# Fitting a minibinder to a DinB family protein

A surface that mixes oily and charged side chains sets a binder two tasks at once: hiding the hydrophobic groups from water, and leaving the polar ones with either water or a partner. This site, on a DinB family protein from Ignavibacteria, was such a surface, with leucines and phenylalanines lying among histidines, arginines and glutamates. All structures and binding outcomes here were computed, not measured.

Target sequence: MPLPRPTLDRLKTQHEVVGILISGLSKSELKFRPIPEKWSVHENIAHLTCYQPRVVARTQKILDEDNPSFPAYIPEDDSEFPDFLAMSIEELISHLNTMRMELVDLISNLTDEQLKRTGSHAKFGKMNVIEWTEFFLLHEAHHLHTIFRLTRSIKKL

Starting 64-residue minibinder: EISFSDFFDSDELDEFFEDLKSVRNSEAGRELLRSFVGFLEFFYRFGRFDPEAERLLRKFRSLL

Predicted structure:
């Protein structure tokens, strides 16, 4: 089955929502945690950016191996996450955009045979490349929803 | 097998729906709307049946 066009269209554009959502907010507003136990806007964006190269690497491993296994991704266990947390919002968005172009280029050039290849998620089980792409978009949308609610809370103050 | 409810609380999404109604004509609101409709359609189409996802799909589509 070829990559569905709506899936590719979301892959190309969904991340651009970040810049729209944060428009007009100051650096201090982006770093503010309205709920101390939960991430700020900045921390959510750092997580999204840090995750991008993990998605590219996972896709490449699925192309190279027969049904490889993947543990659940835990941001606090990622040794590079502190580096992304330390970046400015401008640096994070620049990296997010550049890394998305790499992912789009990778996924959009896959054959139907390559798209059928699978990897196993520790919690969700066996998924092909199309399902992994949708899983990624779902994970990103979850964080975009969180960012949307945070920015609305901030703007109402 | 991935369930929509593994990622989203229905009550949070009902609140999100109400927030999205107020900004649905904005560029950000429309992009988020397209994203969530796309996810719900994917789950519905590819055998990831979830009655809550179907309810939400109909609700979010109504804003298009």
């Amino acid at each position: 089955m070829p990559l569905p066009r709506p899936t590719l269209d979301r892959l190309k554009t969904q991340h651009e929502v970040v810049g729209i959502l944060i428009s007009g907010l100051s650096k201090s507003e982006l770093k503010f945690r309205p709920i101390p136990e939960k991430w700020s806007v900045h921390e959510n964006i750092a997580h999204l950016t840090c995750y991008q190269p993990r998605v590219v690497a996972r896709t490449q491993k699925i192309l190279d191996e027969d049904n490889p296994s993947f543990p659940a991704y835990i941001p606090e266990d990622d040794s590079e996450f502190p580096d992304f947390l330390a970046m400015s919002i401008e640096e994070l968005i620049s990296h997010l955009n550049t890394m998305r172009m790499e992912l789009v280029d990778l996924i959009s050039n896959l054959t139907d045979e390559q798209l059928k290849r699978t990897g196993s998620h520790a919690k969700f089980g066996k998924m092909n490349v199309i399902e992994w792409t949708e899983f990624f978009l779902l994970h990103e949308a979850h964080h975009l929803h969180t960012i949307f609610r945070l920015t609305r809370s901030i703007k109402k103050l | 097998e991935i369930s929509f409810s593994d990622f989203f609380d229905s009550d949070e999404l009902d609140e999100f729906f109400e927030d999205l109604k107020s900004v649905r004509n904005s560029e950000a609101g429309r992009e988020l709307l397209r994203s969530f409709v796309g996810f719900l359609e994917f789950f519905y189409r590819f055998g990831r049946f979830d009655p809550e996802a179907e309810r939400l799909l109909r609700k979010f589509r109504s804003l298009l």

In the starting model, the binder's opening loop lay against target Phe124, Phe135 and Leu138. Its first helix faced target His145, Phe148 and Arg149, while its second ran from target Ile20 to Glu131. Each mutant was made from, and compared with, the best design so far, called the parent.

## 1. Phe43 to Leu

On a quick computational pass, Phe43 to Leu seemed to hurt binding. In the second helix, Phe43 had rested against target Leu138, and the mutant could not be placed reliably. The smaller leucine may have filled that space less well in this parent, which was kept.

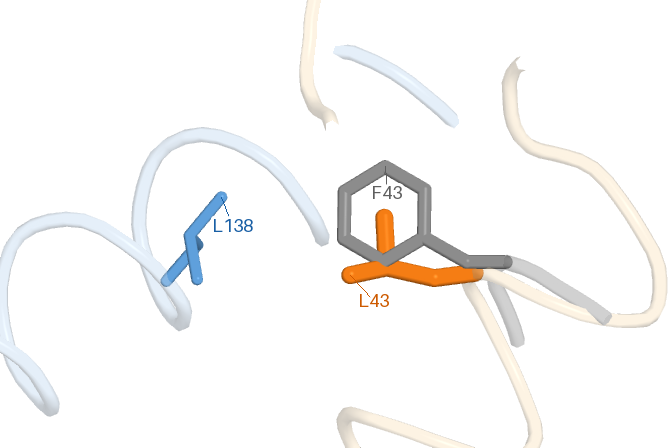
Phe43 to Leu, overlaid on the parent's pose, with the old side chain gray, the new one orange and target Leu138 blue. The close-ups each come from a single predicted structure, whose polar contacts are dashed; the text counts only contacts that most of the models share.

## 2. Glu15 to Ala

With Glu15 changed to Ala, the binder was predicted to hold the target about as before. The first helix lost a salt bridge to target Arg149, and binder Glu1 lost its backbone hydrogen bond to target Phe124. Neither appeared essential, and the parent stayed.

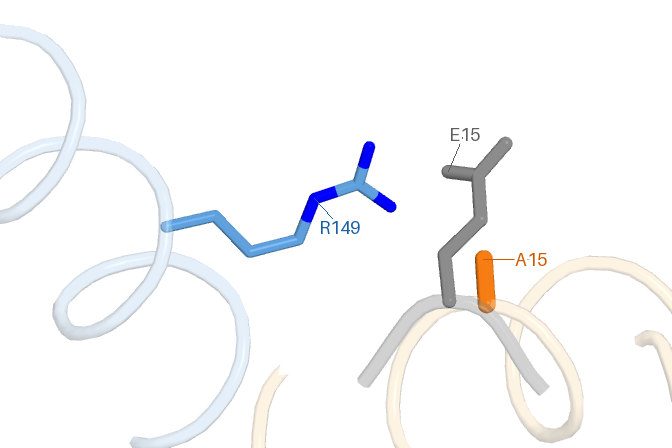
Glu15 to Ala beside target Arg149.

## 3. Glu15 to Asn

Once Glu15 became Asn, the modelled interaction was undermined, and the mutant was dropped. No dependable pose emerged to show why. Alanine had given up the same salt bridge harmlessly, so the missing charge alone was an unlikely cause.

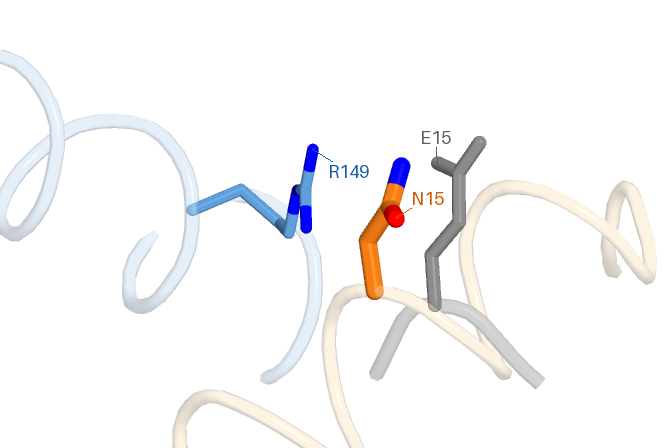
Glu15 to Asn beside target Arg149.

## 4. Phe16 to Asp

What Phe16 to Asp did to predicted binding was strengthen it. The first-helix ring had lain against target His145 and Phe148. Aspartate kept the Phe148 contact, hydrogen-bonded to His145 and formed a salt bridge with target Arg149, plausibly making better use of these polar neighbours. Binder Phe8 also gained contact with target Ala141 and His145. This mutant became the parent.

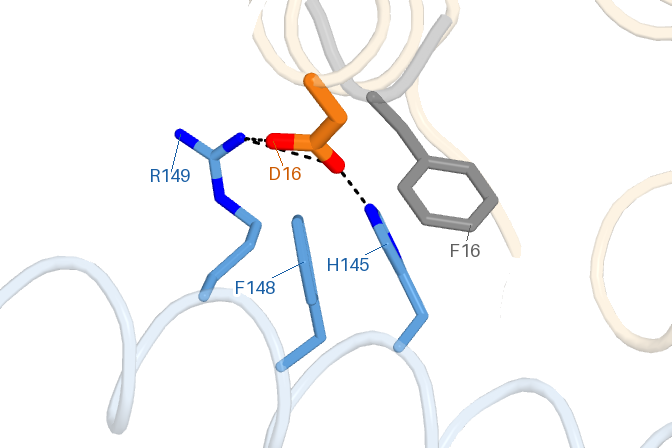
Phe16 to Asp among target His145, Phe148 and Arg149.

## 5. Glu1 to Asp, Phe8 to Tyr, Ala28 to Leu

Together, Glu1 to Asp, Phe8 to Tyr and Ala28 to Leu seemed to hurt predicted binding badly. Binder Glu1 had grazed target Lys123 and Phe124, Phe8 had nestled among target Leu138, Ala141, His142 and His145, and Ala28 had met target Ile20. Crowding was possible, but without a trustworthy pose or separate tests, no substitution could be blamed. None was kept.

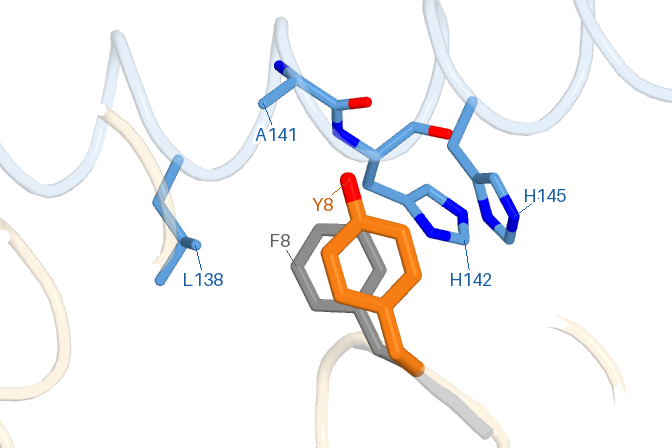
Phe8 to Tyr, overlaid on the parent's pose, among target Leu138, Ala141, His142 and His145.

## 6. Ile2 to Ala

With Ile2 cut back to Ala, the binder was predicted to bind far more loosely. The loop's isoleucine had packed against target Phe124 and Phe135. The mutant's placement was uncertain, but a methyl group was probably too short to cover those rings. Ile2 stayed.

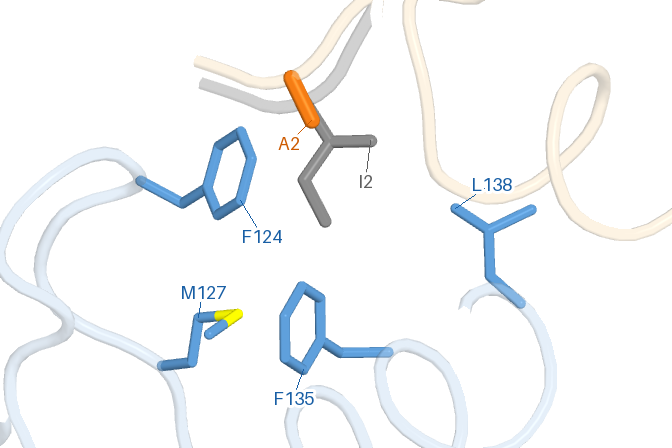
Ile2 to Ala, overlaid on the parent's pose, near target Phe124, Met127, Phe135 and Leu138.

## 7. Glu1 to Gln, Asp16 to Ile, Phe39 to Ala

Once Glu1 to Gln, Asp16 to Ile and Phe39 to Ala were made, the modelled interaction was greatly strengthened. Ile16 gave up aspartate's polar bonds and packed against target His145. Phe39 had contacted target Ala141, whereas Ala39 only brushed target Arg10, Glu134 and Leu138. Position 1 remained peripheral.

The binder also shifted, bringing its Phe4 onto target Leu138 and its Glu12 into a hydrogen bond with target His142. Removing a bulky ring may have let it settle differently, though the substitutions were not tested apart. All three entered the new parent.

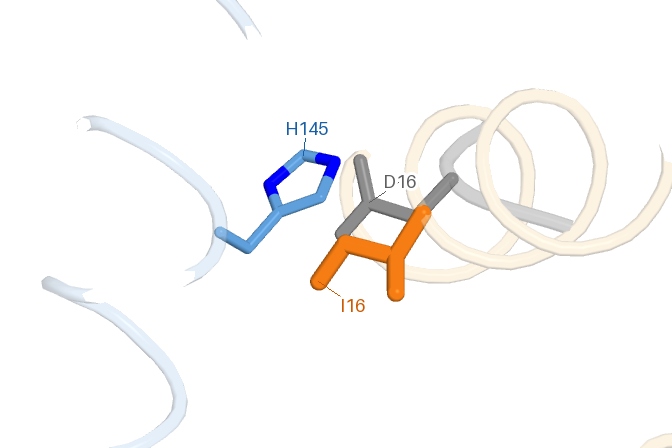
Asp16 to Ile beside target His145, with the old binder overlaid on the new pose.

## 8. Asp6 to Gln, Phe7 to Thr

Asp6 to Gln with Phe7 to Thr left predicted binding much as it was. Thr7 lost the ring's packing against target Phe135 and Leu138, while Gln6 made fuller contact with target Phe124. Gains and losses around the loop may have cancelled, and the parent stood.

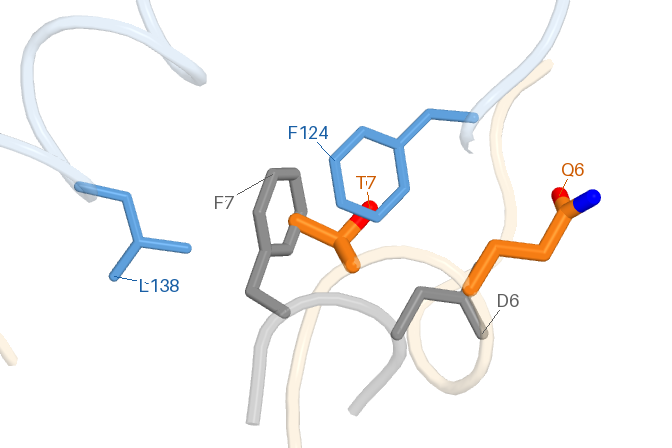
Phe7 to Thr and Asp6 to Gln near target Phe124 and Leu138.

## 9. Phe8 to His, Leu32 to Phe, Phe42 to Trp

In the computation, Phe8 to His, Leu32 to Phe and Phe42 to Trp seemed to hurt binding severely. Binder Phe8 had covered target Leu138 and His142, Leu32 had met target Leu144 and Phe148, and Phe42 had lain along target Ile130, Glu131 and Glu134. Added polarity or bulk could have spoiled these fits, but no reliable pose was found. The mutant was discarded.

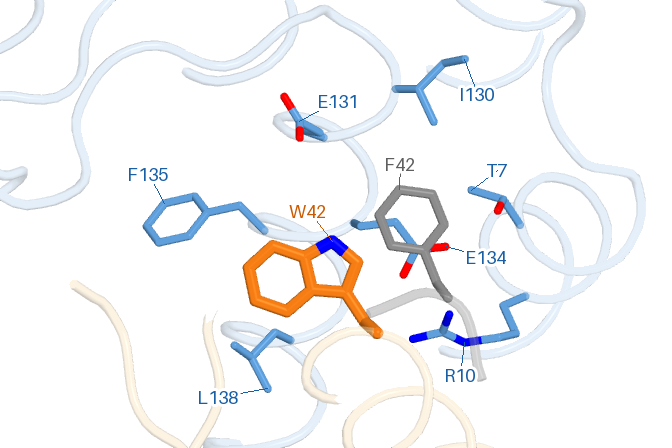
Phe42 to Trp with nearby target residues, including Ile130, Glu131 and Glu134.

## 10. Ser22 to Ala

With Ser22 changed to Ala, the binder was expected to bind about as before. Both side chains merely skimmed target Arg152 from the first helix, so the hydroxyl probably contributed little. The parent was retained.

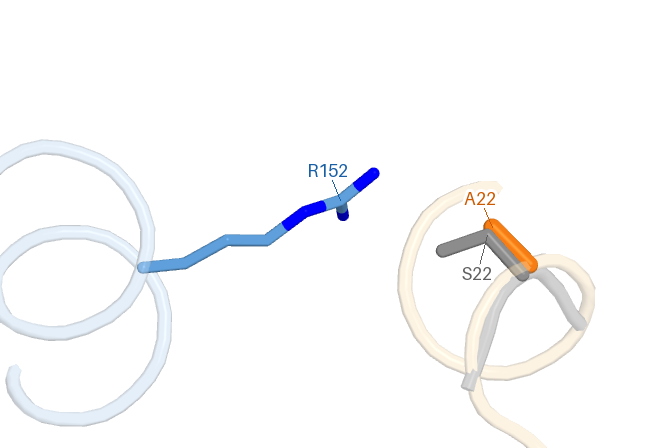
Ser22 to Ala beside target Arg152.

## 11. Ile16 to Gln, Ala39 to Gln, Phe43 to His

Once Ile16 to Gln, Ala39 to Gln and Phe43 to His were made, the predicted interaction was sharply undermined. Gln16 still met target His145, while His43 kept little contact with target Leu138. Gln39 packed against target Leu137 and Leu138 and hydrogen-bonded to the latter's backbone, yet binder Glu12 lost its hold on target His142. Refilling position 39 may have disturbed the fit, though any of the three could have contributed. None was carried forward.

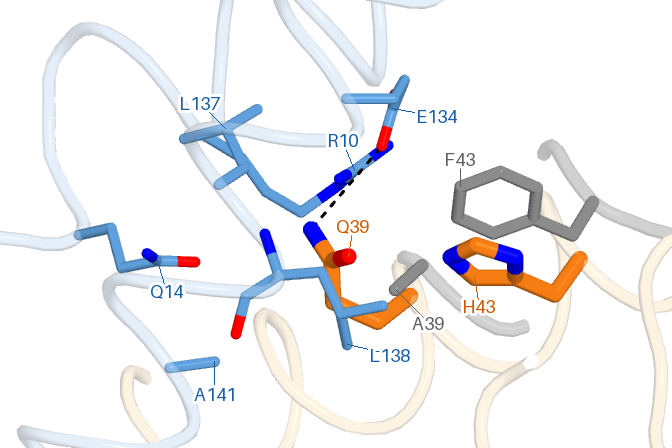
Ala39 to Gln and Phe43 to His with target residues including Leu137 and Leu138.

## 12. Phe4 to His, Glu27 to Ile

Phe4 to His with Glu27 to Ile left computed binding essentially unchanged. In the loop, His4 lost phenylalanine's contact with target Leu138, and in the second helix, Ile27 touched target Ile20 more lightly than glutamate had. Both contacts looked dispensable, and the parent remained.

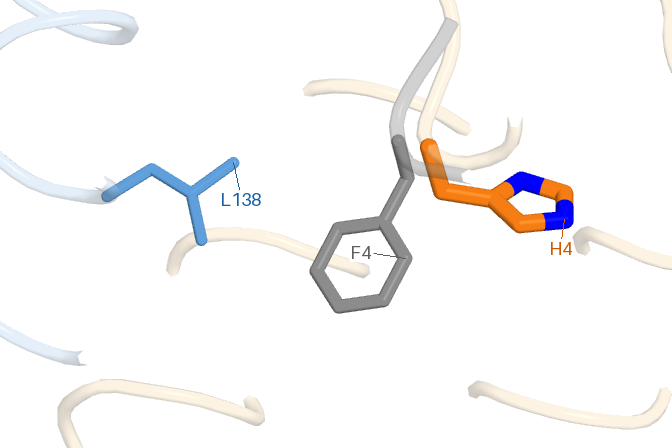
Phe4 to His near target Leu138.

## 13. Arg34 to Thr, Phe42 to Ile

Arg34 to Thr with Phe42 to Ile seemed to hurt modelled binding greatly. Position 34 only grazed target Arg10 either way, but Ile42 retained just Glu134 of the target patch that had included Ile130 and Glu131. That made the loss of the broad ring the likelier cause, although unproven. Neither substitution was kept.

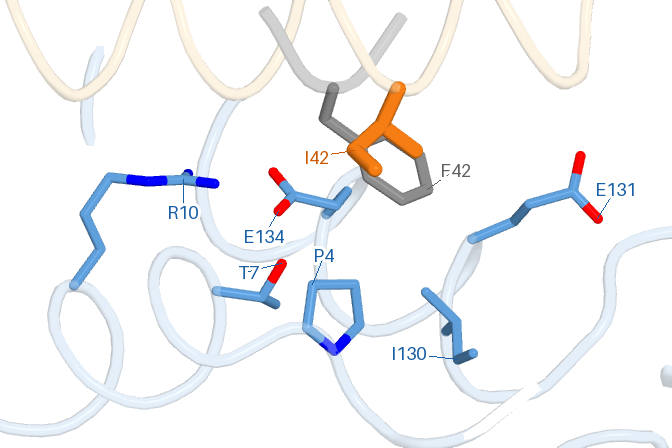
Phe42 to Ile with target residues including Ile130, Glu131 and Glu134.

## 14. Ile2 to Met

With Ile2 replaced by Met, the binder was predicted to bind much as before. Isoleucine had contacted target Phe124, and methionine also reached target Met127 and Phe135. Another sizeable hydrophobic side chain apparently served equally well, and the parent stayed.

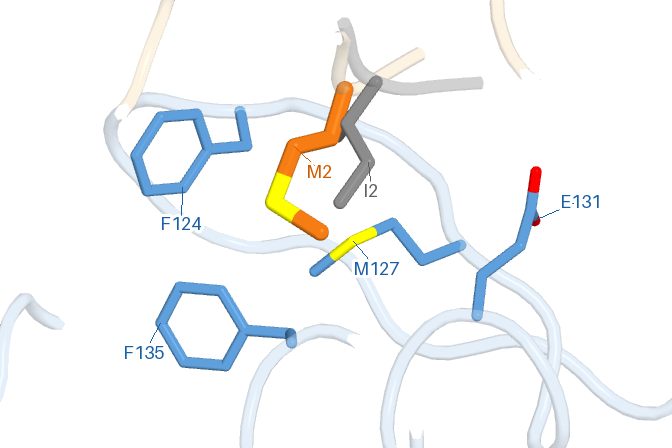
Ile2 to Met among target Phe124, Met127, Glu131 and Phe135.

## 15. Phe43 to Gln

Once Phe43 became Gln, the modelled interaction was preserved at about the parent's level. Glutamine let go of target Leu138, while binder Ile2 picked up target Phe135. Given leucine's earlier setback, the ring may have mattered less since the pose shifted. The substitution was not adopted.

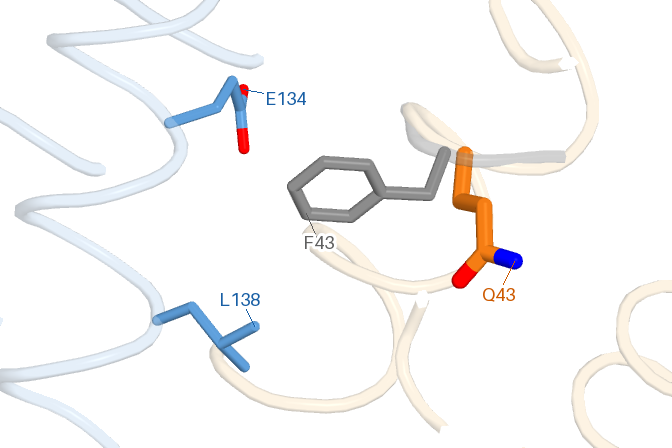
Phe43 to Gln near target Glu134 and Leu138.

## 16. Ser22 to Tyr, Val23 to Trp, Gly38 to Glu

The net effect of Ser22 to Tyr, Val23 to Trp and Gly38 to Glu was to leave predicted binding about level. Tyr22 found no steady partner, and Trp23 added target Arg152 to valine's contact with target Phe148. Glu38 replaced glycine's backbone hydrogen bond to target Arg10 with a salt bridge. Packing lost by binder Asp19 and Ser35 may have offset any gains, and the parent stood.

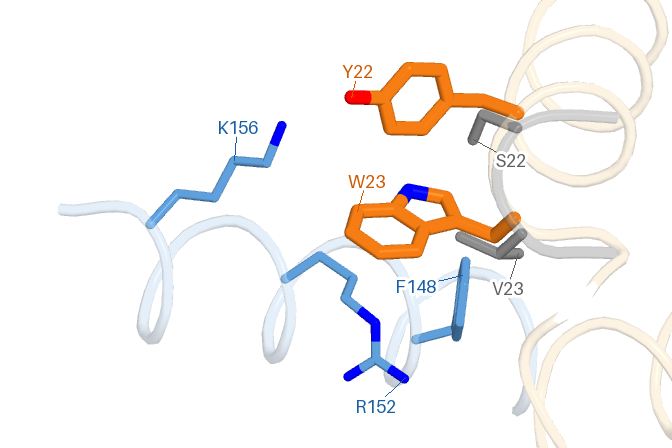
Val23 to Trp and Ser22 to Tyr near target Phe148, Arg152 and Lys156.

## 17. Ile2 to Leu, Ser22 to Asp

Ile2 to Leu with Ser22 to Asp seemed to help predicted binding. Position 2 moved from target Phe124 to Met127 and Glu131, and binder Phe7 also reached Met127. Asp22 made no steady contact, which pointed to loop repacking as the cause, although longer-range attraction to target Arg152 could not be excluded. This mutant became the parent.

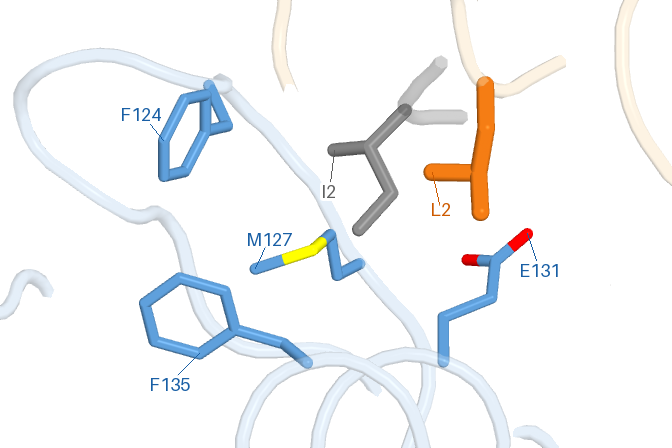
Ile2 to Leu among target Phe124, Met127, Glu131 and Phe135.

## 18. Gly38 to Glu

With Gly38 to Glu alone, the binder was predicted to bind far more loosely. A salt bridge to target Arg10 again replaced the backbone hydrogen bond, but binder Asp6, Phe7 and Phe36 lost contact with target Phe124, Met127 and His142, respectively. The substitution had been tolerated in mutant 16, so its cost probably depended on the surrounding sequence. Gly38 stayed.

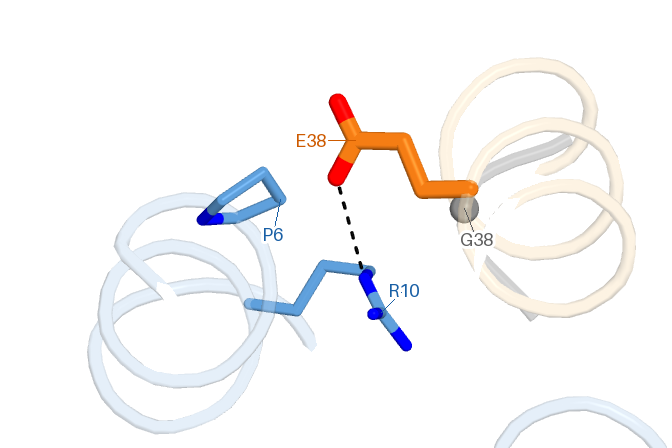
Gly38 to Glu near target Pro6 and Arg10.

## 19. Phe8 to Val, Val23 to Ala, Gly38 to Glu

Once Phe8 to Val, Val23 to Ala and Gly38 to Glu were made, the computed interaction was undermined. Val8 kept target Leu138 and added His142, Ala23 still met target Phe148, and Glu38 again paired with target Arg10. However, binder Leu2, Asp6 and Phe7 each lost packing, partly echoing the previous mutant. A disturbed loop was a plausible cause, and the parent was kept.

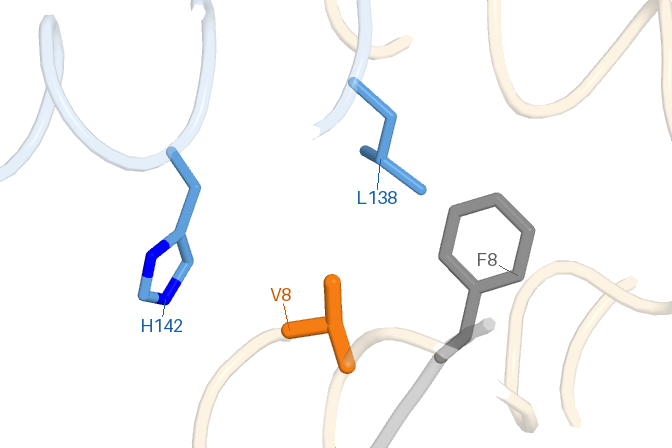
Phe8 to Val beside target Leu138 and His142.

## The resulting design

Mutant 17 was the best overall: QLSFSDFFDSDELDEIFEDLKDVRNSEAGRELLRSFVGALEFFYRFGRFDPEAERLLRKFRSLL

It carried Glu1 to Gln, Ile2 to Leu, Phe16 to Ile, Ser22 to Asp and Phe39 to Ala. Its interface was modelled with confidence, and its predicted binding was far better than the starting design's.

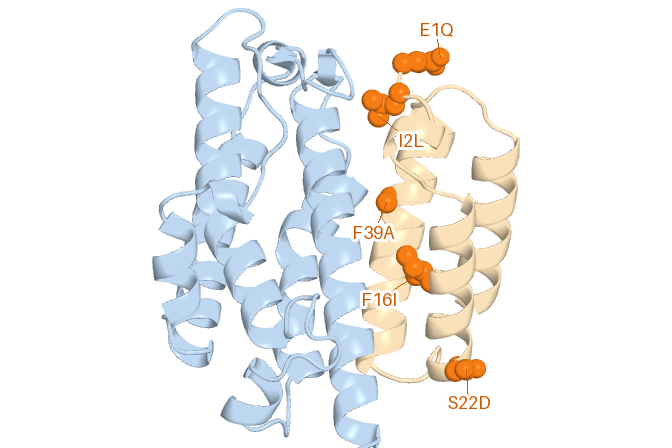
The final complex, with the target pale blue, the binder pale orange and side chains that differ from the start as orange spheres.

## What this target wanted

In the binder's opening loop, the predictions favored a sizeable hydrophobic side chain at position 2, facing the patch around target Phe124 and Met127. Leucine, isoleucine and methionine all served, whereas alanine was costly. Phe8, against target Leu138, looked worth keeping, although its replacements were only tried alongside other substitutions.

Along the helices, they favored Ile16 against target His145 together with a small Ala39, in a pose that brought binder Glu12 to target His142. Aspartate had also outdone phenylalanine at position 16, so hydrophobicity alone was not the rule there. Binder Val23 and Leu32 provided aliphatic cover for target Phe148, and Phe42 spanned target Ile130, Glu131 and Glu134. Both combinations that replaced that ring fared far worse.

The predictions argued against asparagine at position 15, against making positions 16, 39 and 43 polar together, and against glutamate at position 38 in the final sequence. Above all, they favored keeping the loop and helices well packed over adding a salt bridge at that packing's expense.